Shaping a minibinder against an McjB-domain protein from Croceicoccus

The starting design is an 86-residue minibinder that rests mainly on its third helix, with support from its N-terminal loop and its first and fourth helices. Its target is a Microcin J25-processing protein McjB C-terminal domain-containing protein from Croceicoccus, and the sequence here may be just one domain of it. All structures and binding effects below come from computation, and none is an experimental measurement.

Target sequence: MTRVRLRALEAMALLLAARMIVRFVPLRRLGRILGKSEPYALRQDVGAVSAEDELAARQCAAAVRRAAFRLPGTLCLPQAIGLRWMMERRGMDSTVVVGIRPAGERGTAHDLHAWVELNGQTILGDSDGMHASLLQFRS

Starting binder sequence: GPFNYGFASKRWQKEFEDYIKENPEKLAKLIEKIKKELPDLSDEDIKDLAKRYAFLLYFFLGSPEPTSKEAFKAFMKQKREEYKRQ

A model of the two together, with the target as the first chain:
């Protein structure tokens, strides 16, 4: 089985697990899964990531995106958790960021977004740029 | 990608609303803190920001209160910068 197929199976399994956790576990307990929470505004840039690690992280992110396409209804937070787990299994650090639309947007049901950053760049969960970053969870 | 349903399902939004209904002082305290930091914002905008911030804090951290004074001040600084650019 090729490495691409192995990553695809891993991403599918981890997304299914993440969907069940987000569906049934209170979000306030997700801190243990996501790590220590910090205000995003207090973040510090980390050192450069090797080209090898960056490629591996982007391959994991692509696998998660493809798996999410095959699993209708998979939202941004399960995707971020799935990628966090794939990167952790490879010994890579990641930052899950949670943000909220500014005042003046529509209701709260769709106001929250979660994404993954590596070295200050979004590698999974691109958005329209309308979310103000609030919390980060470094691994 | 955009939220279809977000991680904040309608069940969890109702859970938060019920919590605040039972603990209205927690949101009122946050509104007061935000008023001190962003006095030029309308009362409606302050309430909306406070509710959104409290929702996120409640669900990720278990409490609608900021984890520290530094965390709160940092978020307020970010919001002031955003409003200046408008």
């Amino acid at each position: 089985m090729t490495r691409v197929r192995l990553r695809a199976l891993e991403a599918m399994a981890l997304l299914l697990a993440a969907r069940m956790i987000v569906r049934f576990v209170p979000l306030r307990r997700l801190g243990r899964i996501l790590g220590k929470s910090e205000p995003y505004a207090l973040r510090q840039d980390v050192g450069a990531v090797s080209a090898e690690d960056e490629l591996a992280a982007r391959q994991c992110a692509a696998a998660v995106r493809r798996a999410a396409f095959r699993l209708p209804g998979t939202l941004c937070l399960p995707q971020a958790i799935g990628l966090r787990w794939m990167m952790e299994r490879r010994g890579m650090d990641s930052t899950v960021v949670v943000g909220i639309r500014p005042a003046g947007e529509r209701g709260t049901a769709h106001d929250l977004h979660a994404w993954v950053e590596l070295n200050g760049q979004t590698i999974l969960g691109d958005s329209d740029g309308m979310h103000a970053s609030l919390l980060q969870f470094r691994s | 990608g955009p939220f279809n349903y977000g991680f904040a399902s309608k069940r969890w939004q109702k859970e938060f609303e019920d919590y605040i209904k039972e603990n209205p002082e927690k949101l009122a305290k946050l509104i007061e803190k935000i008023k001190k930091e962003l006095p030029d914002l309308s009362d409606e905008d302050i309430k909306d920001l406070a509710k959104r911030y409290a929702f996120l804090l409640y669900f990720f951290l278990g409490s609608p209160e900021p984890t520290s004074k530094e965390a709160f001040k940092a978020f307020m600084k970010q919001k002031r910068e955003e409003y200046k650019r408008q």

On the binder's third helix, Tyr53, Phe55, Leu56, Phe59 and Phe60 cover a hydrophobic surface that includes target Leu27, Val98, Leu112, Leu134, Leu135 and Phe137, while binder Arg52 forms a salt bridge with target Asp111. Binder Phe3 and Phe7 lie against target Cys76, Leu112 and His113. From the fourth helix, binder Ala71 meets target Pro39 and binder Phe75 meets target Leu134. Each step makes one mutation in the incumbent, the best design so far, and is judged against it.

Q: What does L56I, which moves a side-chain branch closer to the backbone, do in the third helix?

A: Predicted binding is about the same, and the starting design remains the incumbent. Binder Leu56 sits among target Val98, Leu112 and Leu134. The variant cannot be placed reliably, so it is only an inference that an equally large hydrophobic residue serves the same role.

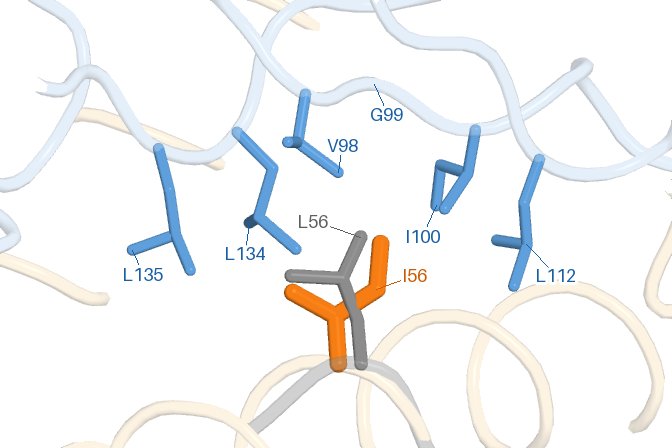
L56I, with the old side chain in gray, the new one in orange, and target residues including Val98, Leu112 and Leu134 in blue. Only one of the repeated predictions is pictured each time, with dashes for its possible hydrogen bonds; the discussion ignores those that don't recur across predictions.

Q: How does the design respond when F59Y adds a hydroxyl to a ring?

A: The modelled interaction is essentially unchanged, so the mutation is not kept. Binder Phe59 leans on target Leu27 and shares a backbone hydrogen bond with target Arg28. Tyrosine could in principle do both, but its pose is uncertain.

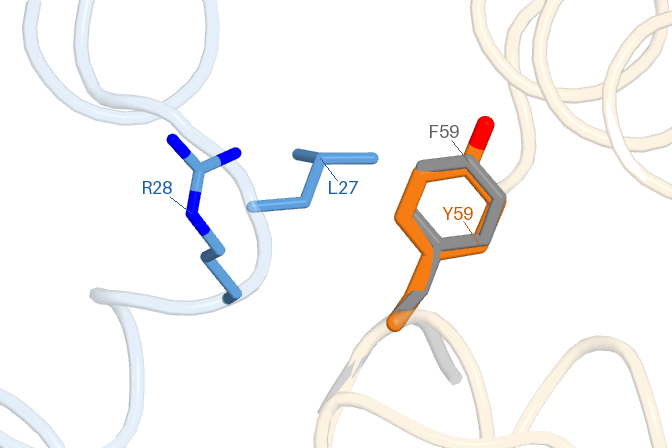
F59Y beside target Leu27 and Arg28.

Q: What follows from G1Q, at the binder's N-terminus?

A: Predicted binding stays level, and the incumbent stands. Binder Gly1 has no lasting contact with the target, and there is no dependable pose to show whether glutamine finds one.

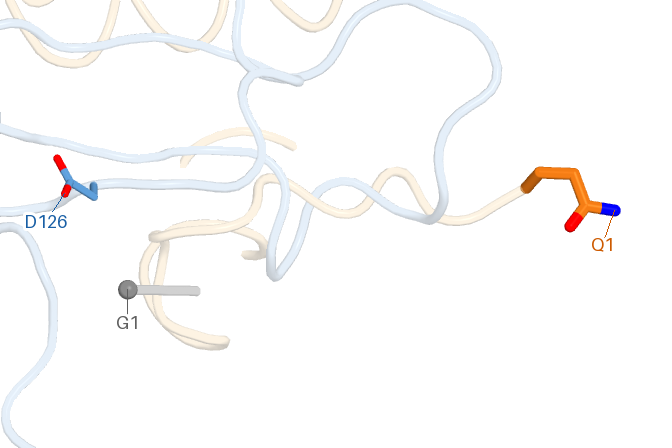
G1Q near target Asp126, with the variant overlaid on the earlier design's pose.

Q: What happens when L56R puts a charge in the third helix?

A: The variant is expected to be a weaker binder and is set aside. Its pose is unresolved, but the leucine's partners, target Val98, Leu112 and Leu134, are all nonpolar. Burying a charge there is probably costly, which fits isoleucine being tolerated where arginine is not.

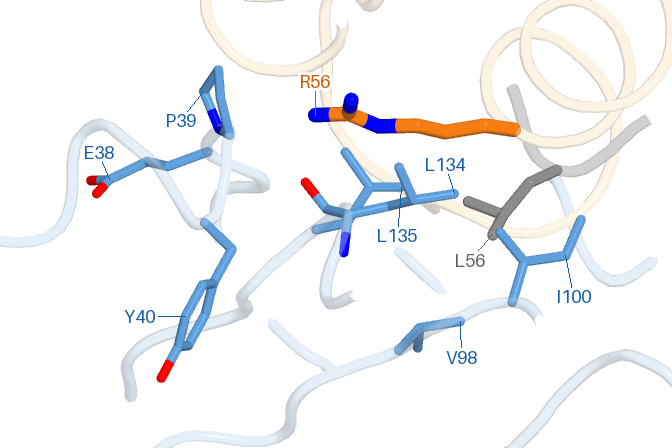
L56R overlaid on the earlier design's pose, with target residues including Val98, Ile100 and Leu134.

Q: What does E82I, a swap from acidic to hydrophobic, do in the fourth helix?

A: Predicted binding is stronger, and this variant becomes the incumbent. Binder Glu82 only grazes target Ala132, whereas Ile82 settles against target Pro102, Met130 and Ala132, a nonpolar patch likely better suited to a hydrocarbon than to a carboxylate. More of the helix engages too: binder Phe75 and Gln78 now reach target Ser133, and binder Lys79 reaches target Ala132.

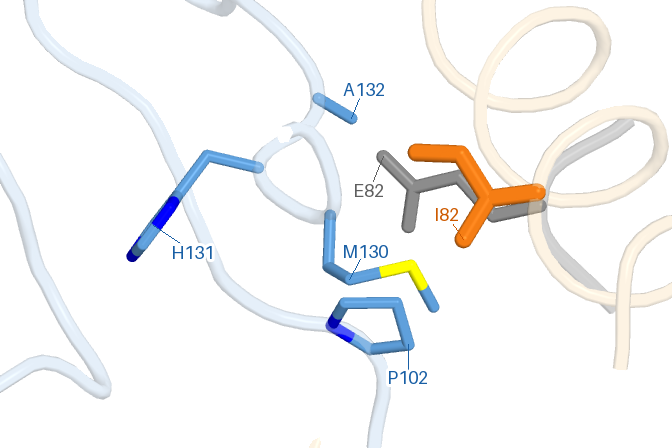
E82I with target Pro102, Met130, His131 and Ala132, the old binder superimposed on the new pose.

Q: How does F75M, trading a ring for a flexible chain, compare?

A: The modelled interaction gets weaker, so phenylalanine stays. In the incumbent, binder Phe75 spans target Ile100, Ala132, Ser133 and Leu134, and methionine retains only Leu134. The broad ring seems to cover a surface that a slender chain cannot.

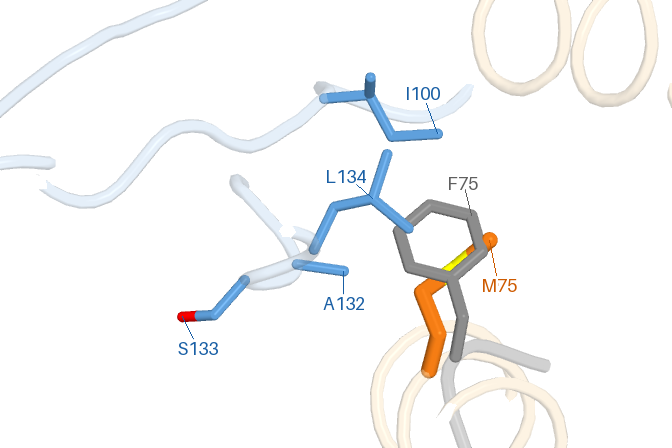
F75M next to target Ile100, Ala132, Ser133 and Leu134.

Q: What is the effect of removing one carbon with I82V?

A: Predicted binding is weaker, and isoleucine is retained. Valine still touches target Pro102 but loses Met130 and Ala132. Contacts appear elsewhere, including binder Asp48 with target Arg106, without making up the difference. Binder position 82 apparently needs reach as well as hydrophobicity.

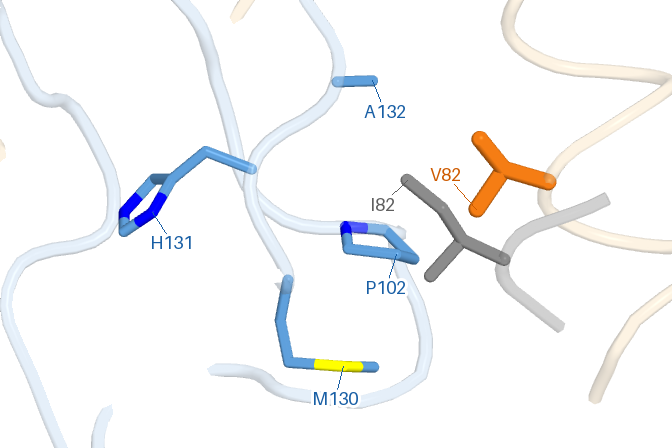
I82V facing target Pro102, Met130, His131 and Ala132.

Q: How does the design fare with F75I, which introduces a branched aliphatic side chain?

A: It is expected to be a weaker binder, and the incumbent holds. No trustworthy pose shows what becomes of the ring's contacts with target Ile100 and Ala132 through Leu134. Taken with methionine, the result suggests that hydrophobicity alone is insufficient here, and that the ring's size or flatness matters.

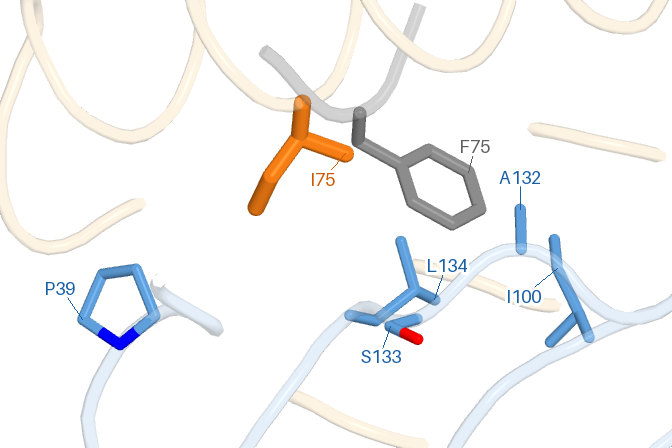
F75I with target Pro39, Ile100, Ala132, Ser133 and Leu134.

Q: What happens when R52Q removes a positive charge from the third helix?

A: The modelled interaction gets weaker, and the mutation is dropped. In the incumbent, binder Arg52 lies along target Ile100 and Leu112, while glutamine keeps only Ile100. The pose also shifts: binder Tyr53 leaves target Leu134 and binder Leu56 leaves target Val98 and Ile100, although binder Phe3 and Trp12 gain contacts. The long arginine may help hold this helix in register.

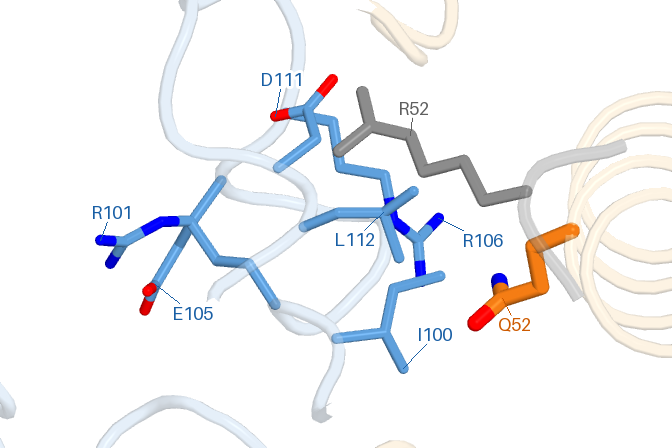
R52Q among target residues including Ile100, Arg101, Asp111 and Leu112.

Q: What comes of K79V, which makes a fourth-helix side chain short and nonpolar?

A: Predicted binding is much stronger, and K79V joins E82I in the incumbent. Binder Lys79 touches target Pro102 and Ala132, and valine touches only Pro102, so local contacts do not explain the gain. Changes appear on the third helix instead: binder Asp45 forms a salt bridge with target Arg106, binder Leu49 meets target Pro102, and binder Arg52 hydrogen-bonds to the backbone of target Arg101. Perhaps the compact, uncharged valine lets this target loop nestle against both helices.

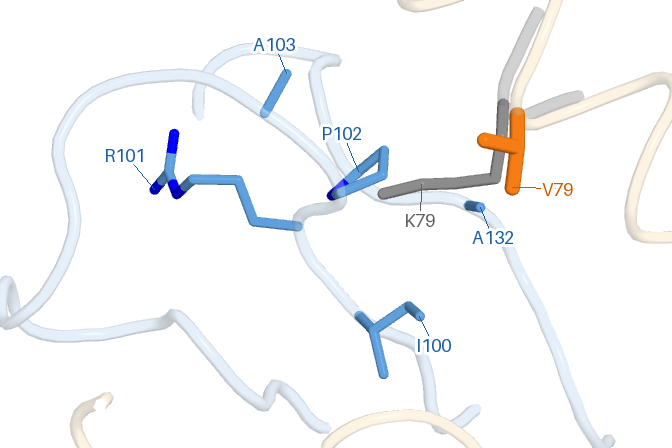
K79V alongside target Ile100, Arg101, Pro102, Ala103 and Ala132.

Q: What does reversing a charge with E70R do?

A: Predicted binding is about the same, so glutamate stays. Either side chain rests against target Leu42, presumably through its hydrocarbon stem, which would make the sign of the charge unimportant.

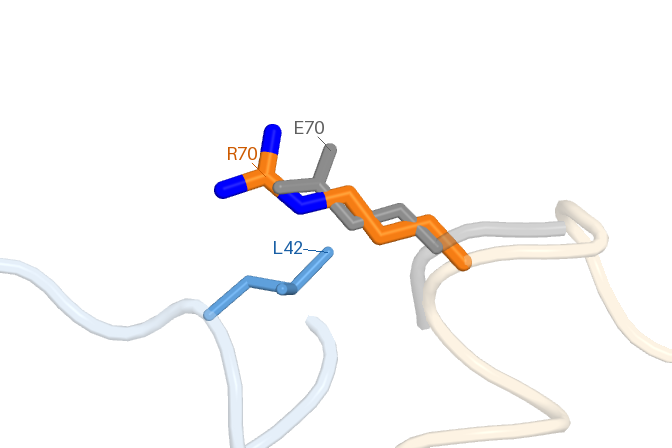
E70R beside target Leu42.

Q: How does F60I, an aromatic-to-aliphatic swap in the third helix, turn out?

A: The variant is expected to be a weaker binder and is not carried forward. Binder Phe60 contacts target Leu34, Val98, Leu135 and Phe137. Isoleucine keeps the last two and picks up target Leu27, but gives up Leu34 and Val98, and binder Leu61 parts from target Leu135. The smaller residue probably fills this hydrophobic site less completely.

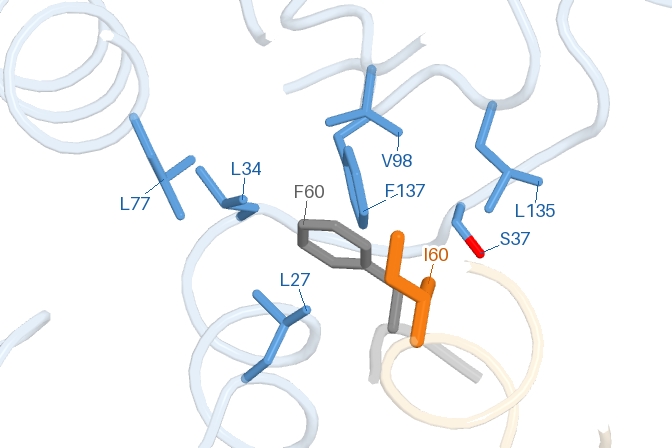
F60I amid target residues including Leu27, Leu34, Val98, Leu135 and Phe137.

Q: What about F3L, in the binder's N-terminal loop?

A: The modelled interaction holds steady, as does the incumbent. Binder Phe3 by now rests on target Leu112 alone, and leucine merely brushes target Leu75, while binder Arg52 gains a hydrogen bond to the backbone of target Pro102. Either the ring contributes little or the new bond offsets its loss.

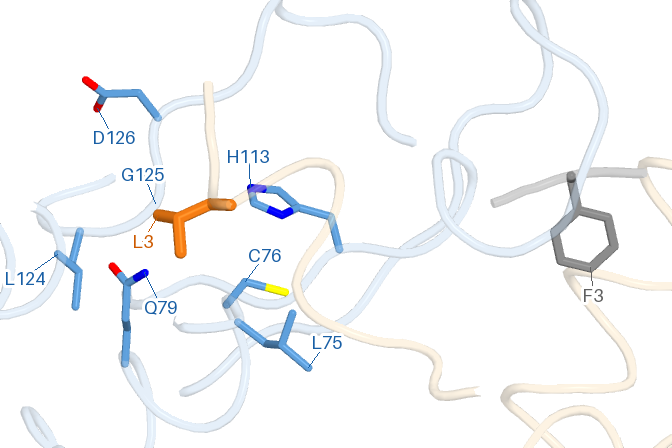
F3L with target residues including Leu75, Cys76 and His113, the old binder superimposed on the new pose.

Q: What happens when T67F puts a ring in the loop before the fourth helix?

A: The modelled interaction gets stronger, and T67F enters the incumbent. Binder Thr67 scarcely reaches target Pro39, whereas phenylalanine lies against target Glu38, Pro39 and Leu135. Binder Leu57 also replaces Leu61 as a partner of target Leu135. Aromatic rings often stack well on proline, and the added nonpolar burial plausibly explains the gain.

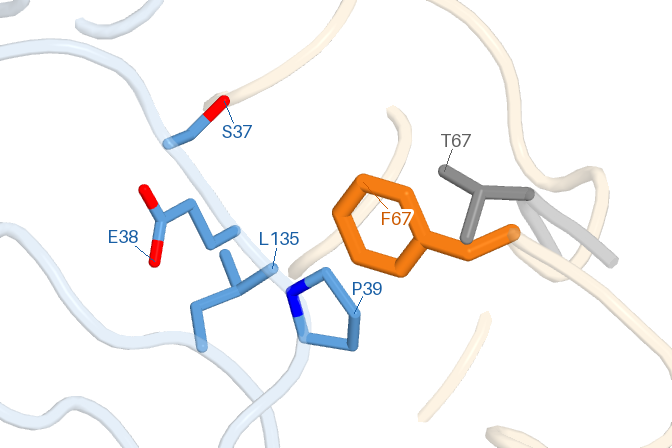
T67F near target Ser37, Glu38, Pro39 and Leu135.

Q: What does D45N, turning an acid into its amide, do?

A: Predicted binding is essentially unchanged, and aspartate is retained. Binder Asp45 forms a salt bridge with target Arg106, while asparagine makes no persistent contact. That bridge therefore seems dispensable, and is unlikely by itself to account for the effect of K79V.

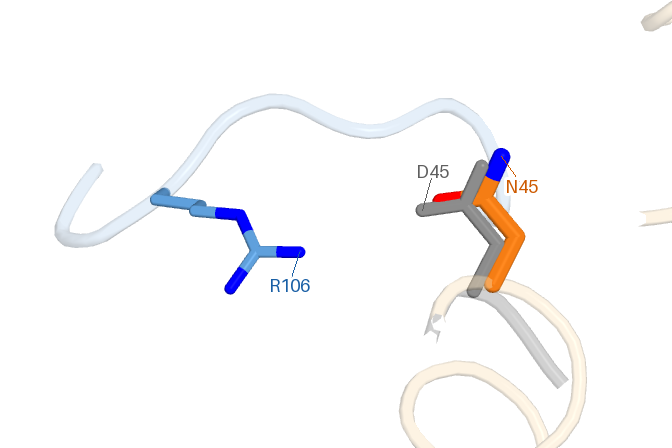
D45N with target Arg106.

Q: How does F60I fare now that binder Phe67 is present?

A: Predicted binding is again weaker, so the incumbent keeps Phe60. Here the ring contacts target Leu27, Val98, Leu135 and Phe137, and isoleucine loses Leu27. The missing contact differs between the two backgrounds, suggesting that isoleucine can reach either side of the site but cannot span it.

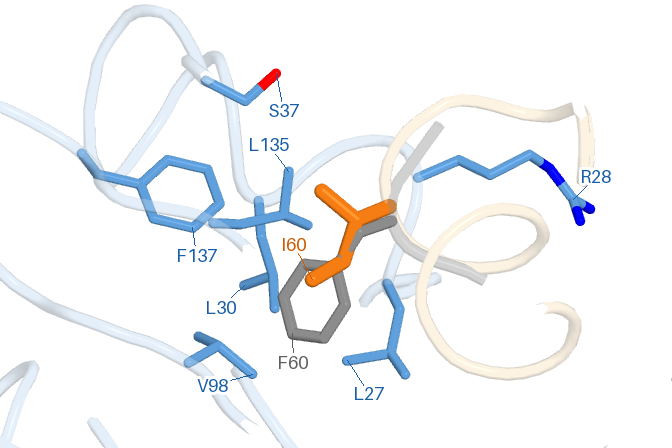
F60I with target residues including Leu27, Val98, Leu135 and Phe137.

The best design overall carries E82I, K79V and T67F. It is expected to be a much stronger binder than the starting design, and its interface is modelled with confidence.

Final binder sequence: GPFNYGFASKRWQKEFEDYIKENPEKLAKLIEKIKKELPDLSDEDIKDLAKRYAFLLYFFLGSPEPFSKEAFKAFMKQVREIYKRQ

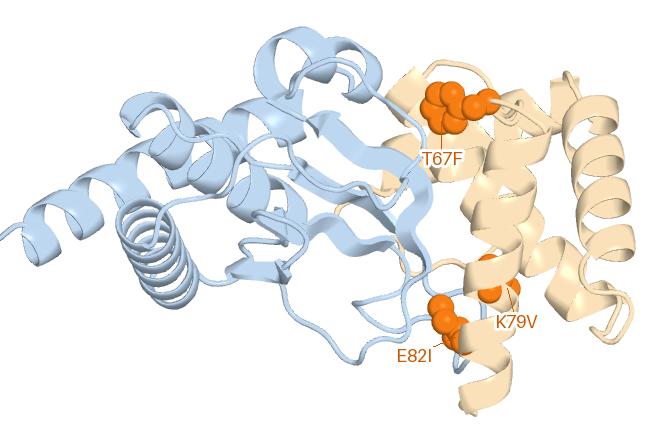
The whole final complex, with the target in pale blue, the binder in pale orange, and the side chains that differ from the start as orange spheres.

Against this target, the predictions favor a broad, well-filled hydrophobic interface. At its center, they favor leucine or isoleucine at binder position 56, facing target Val98, Leu112 and Leu134, and phenylalanine at binder position 60, facing target Val98, Leu135 and Phe137. They also favor phenylalanine at binder position 75, over target Ile100 and Ala132 through Leu134, and at binder position 67, against target Pro39. Around target Pro102, they prefer nonpolar residues of fitting size: valine at binder position 79 and isoleucine at 82.

Among polar residues, the predictions favor arginine at binder position 52, which in the final model combines packing against target Ile100, a hydrogen bond to the backbone of target Arg101 and a salt bridge with target Asp111. Binder positions 1, 3, 45, 59 and 70 each tolerate the one substitution tried. For predicted binding, the things to avoid in the binder are arginine at 56, lysine at 79, glutamate or the shorter valine at 82, glutamine at 52, and smaller nonaromatic side chains in place of the rings at 60 and 75.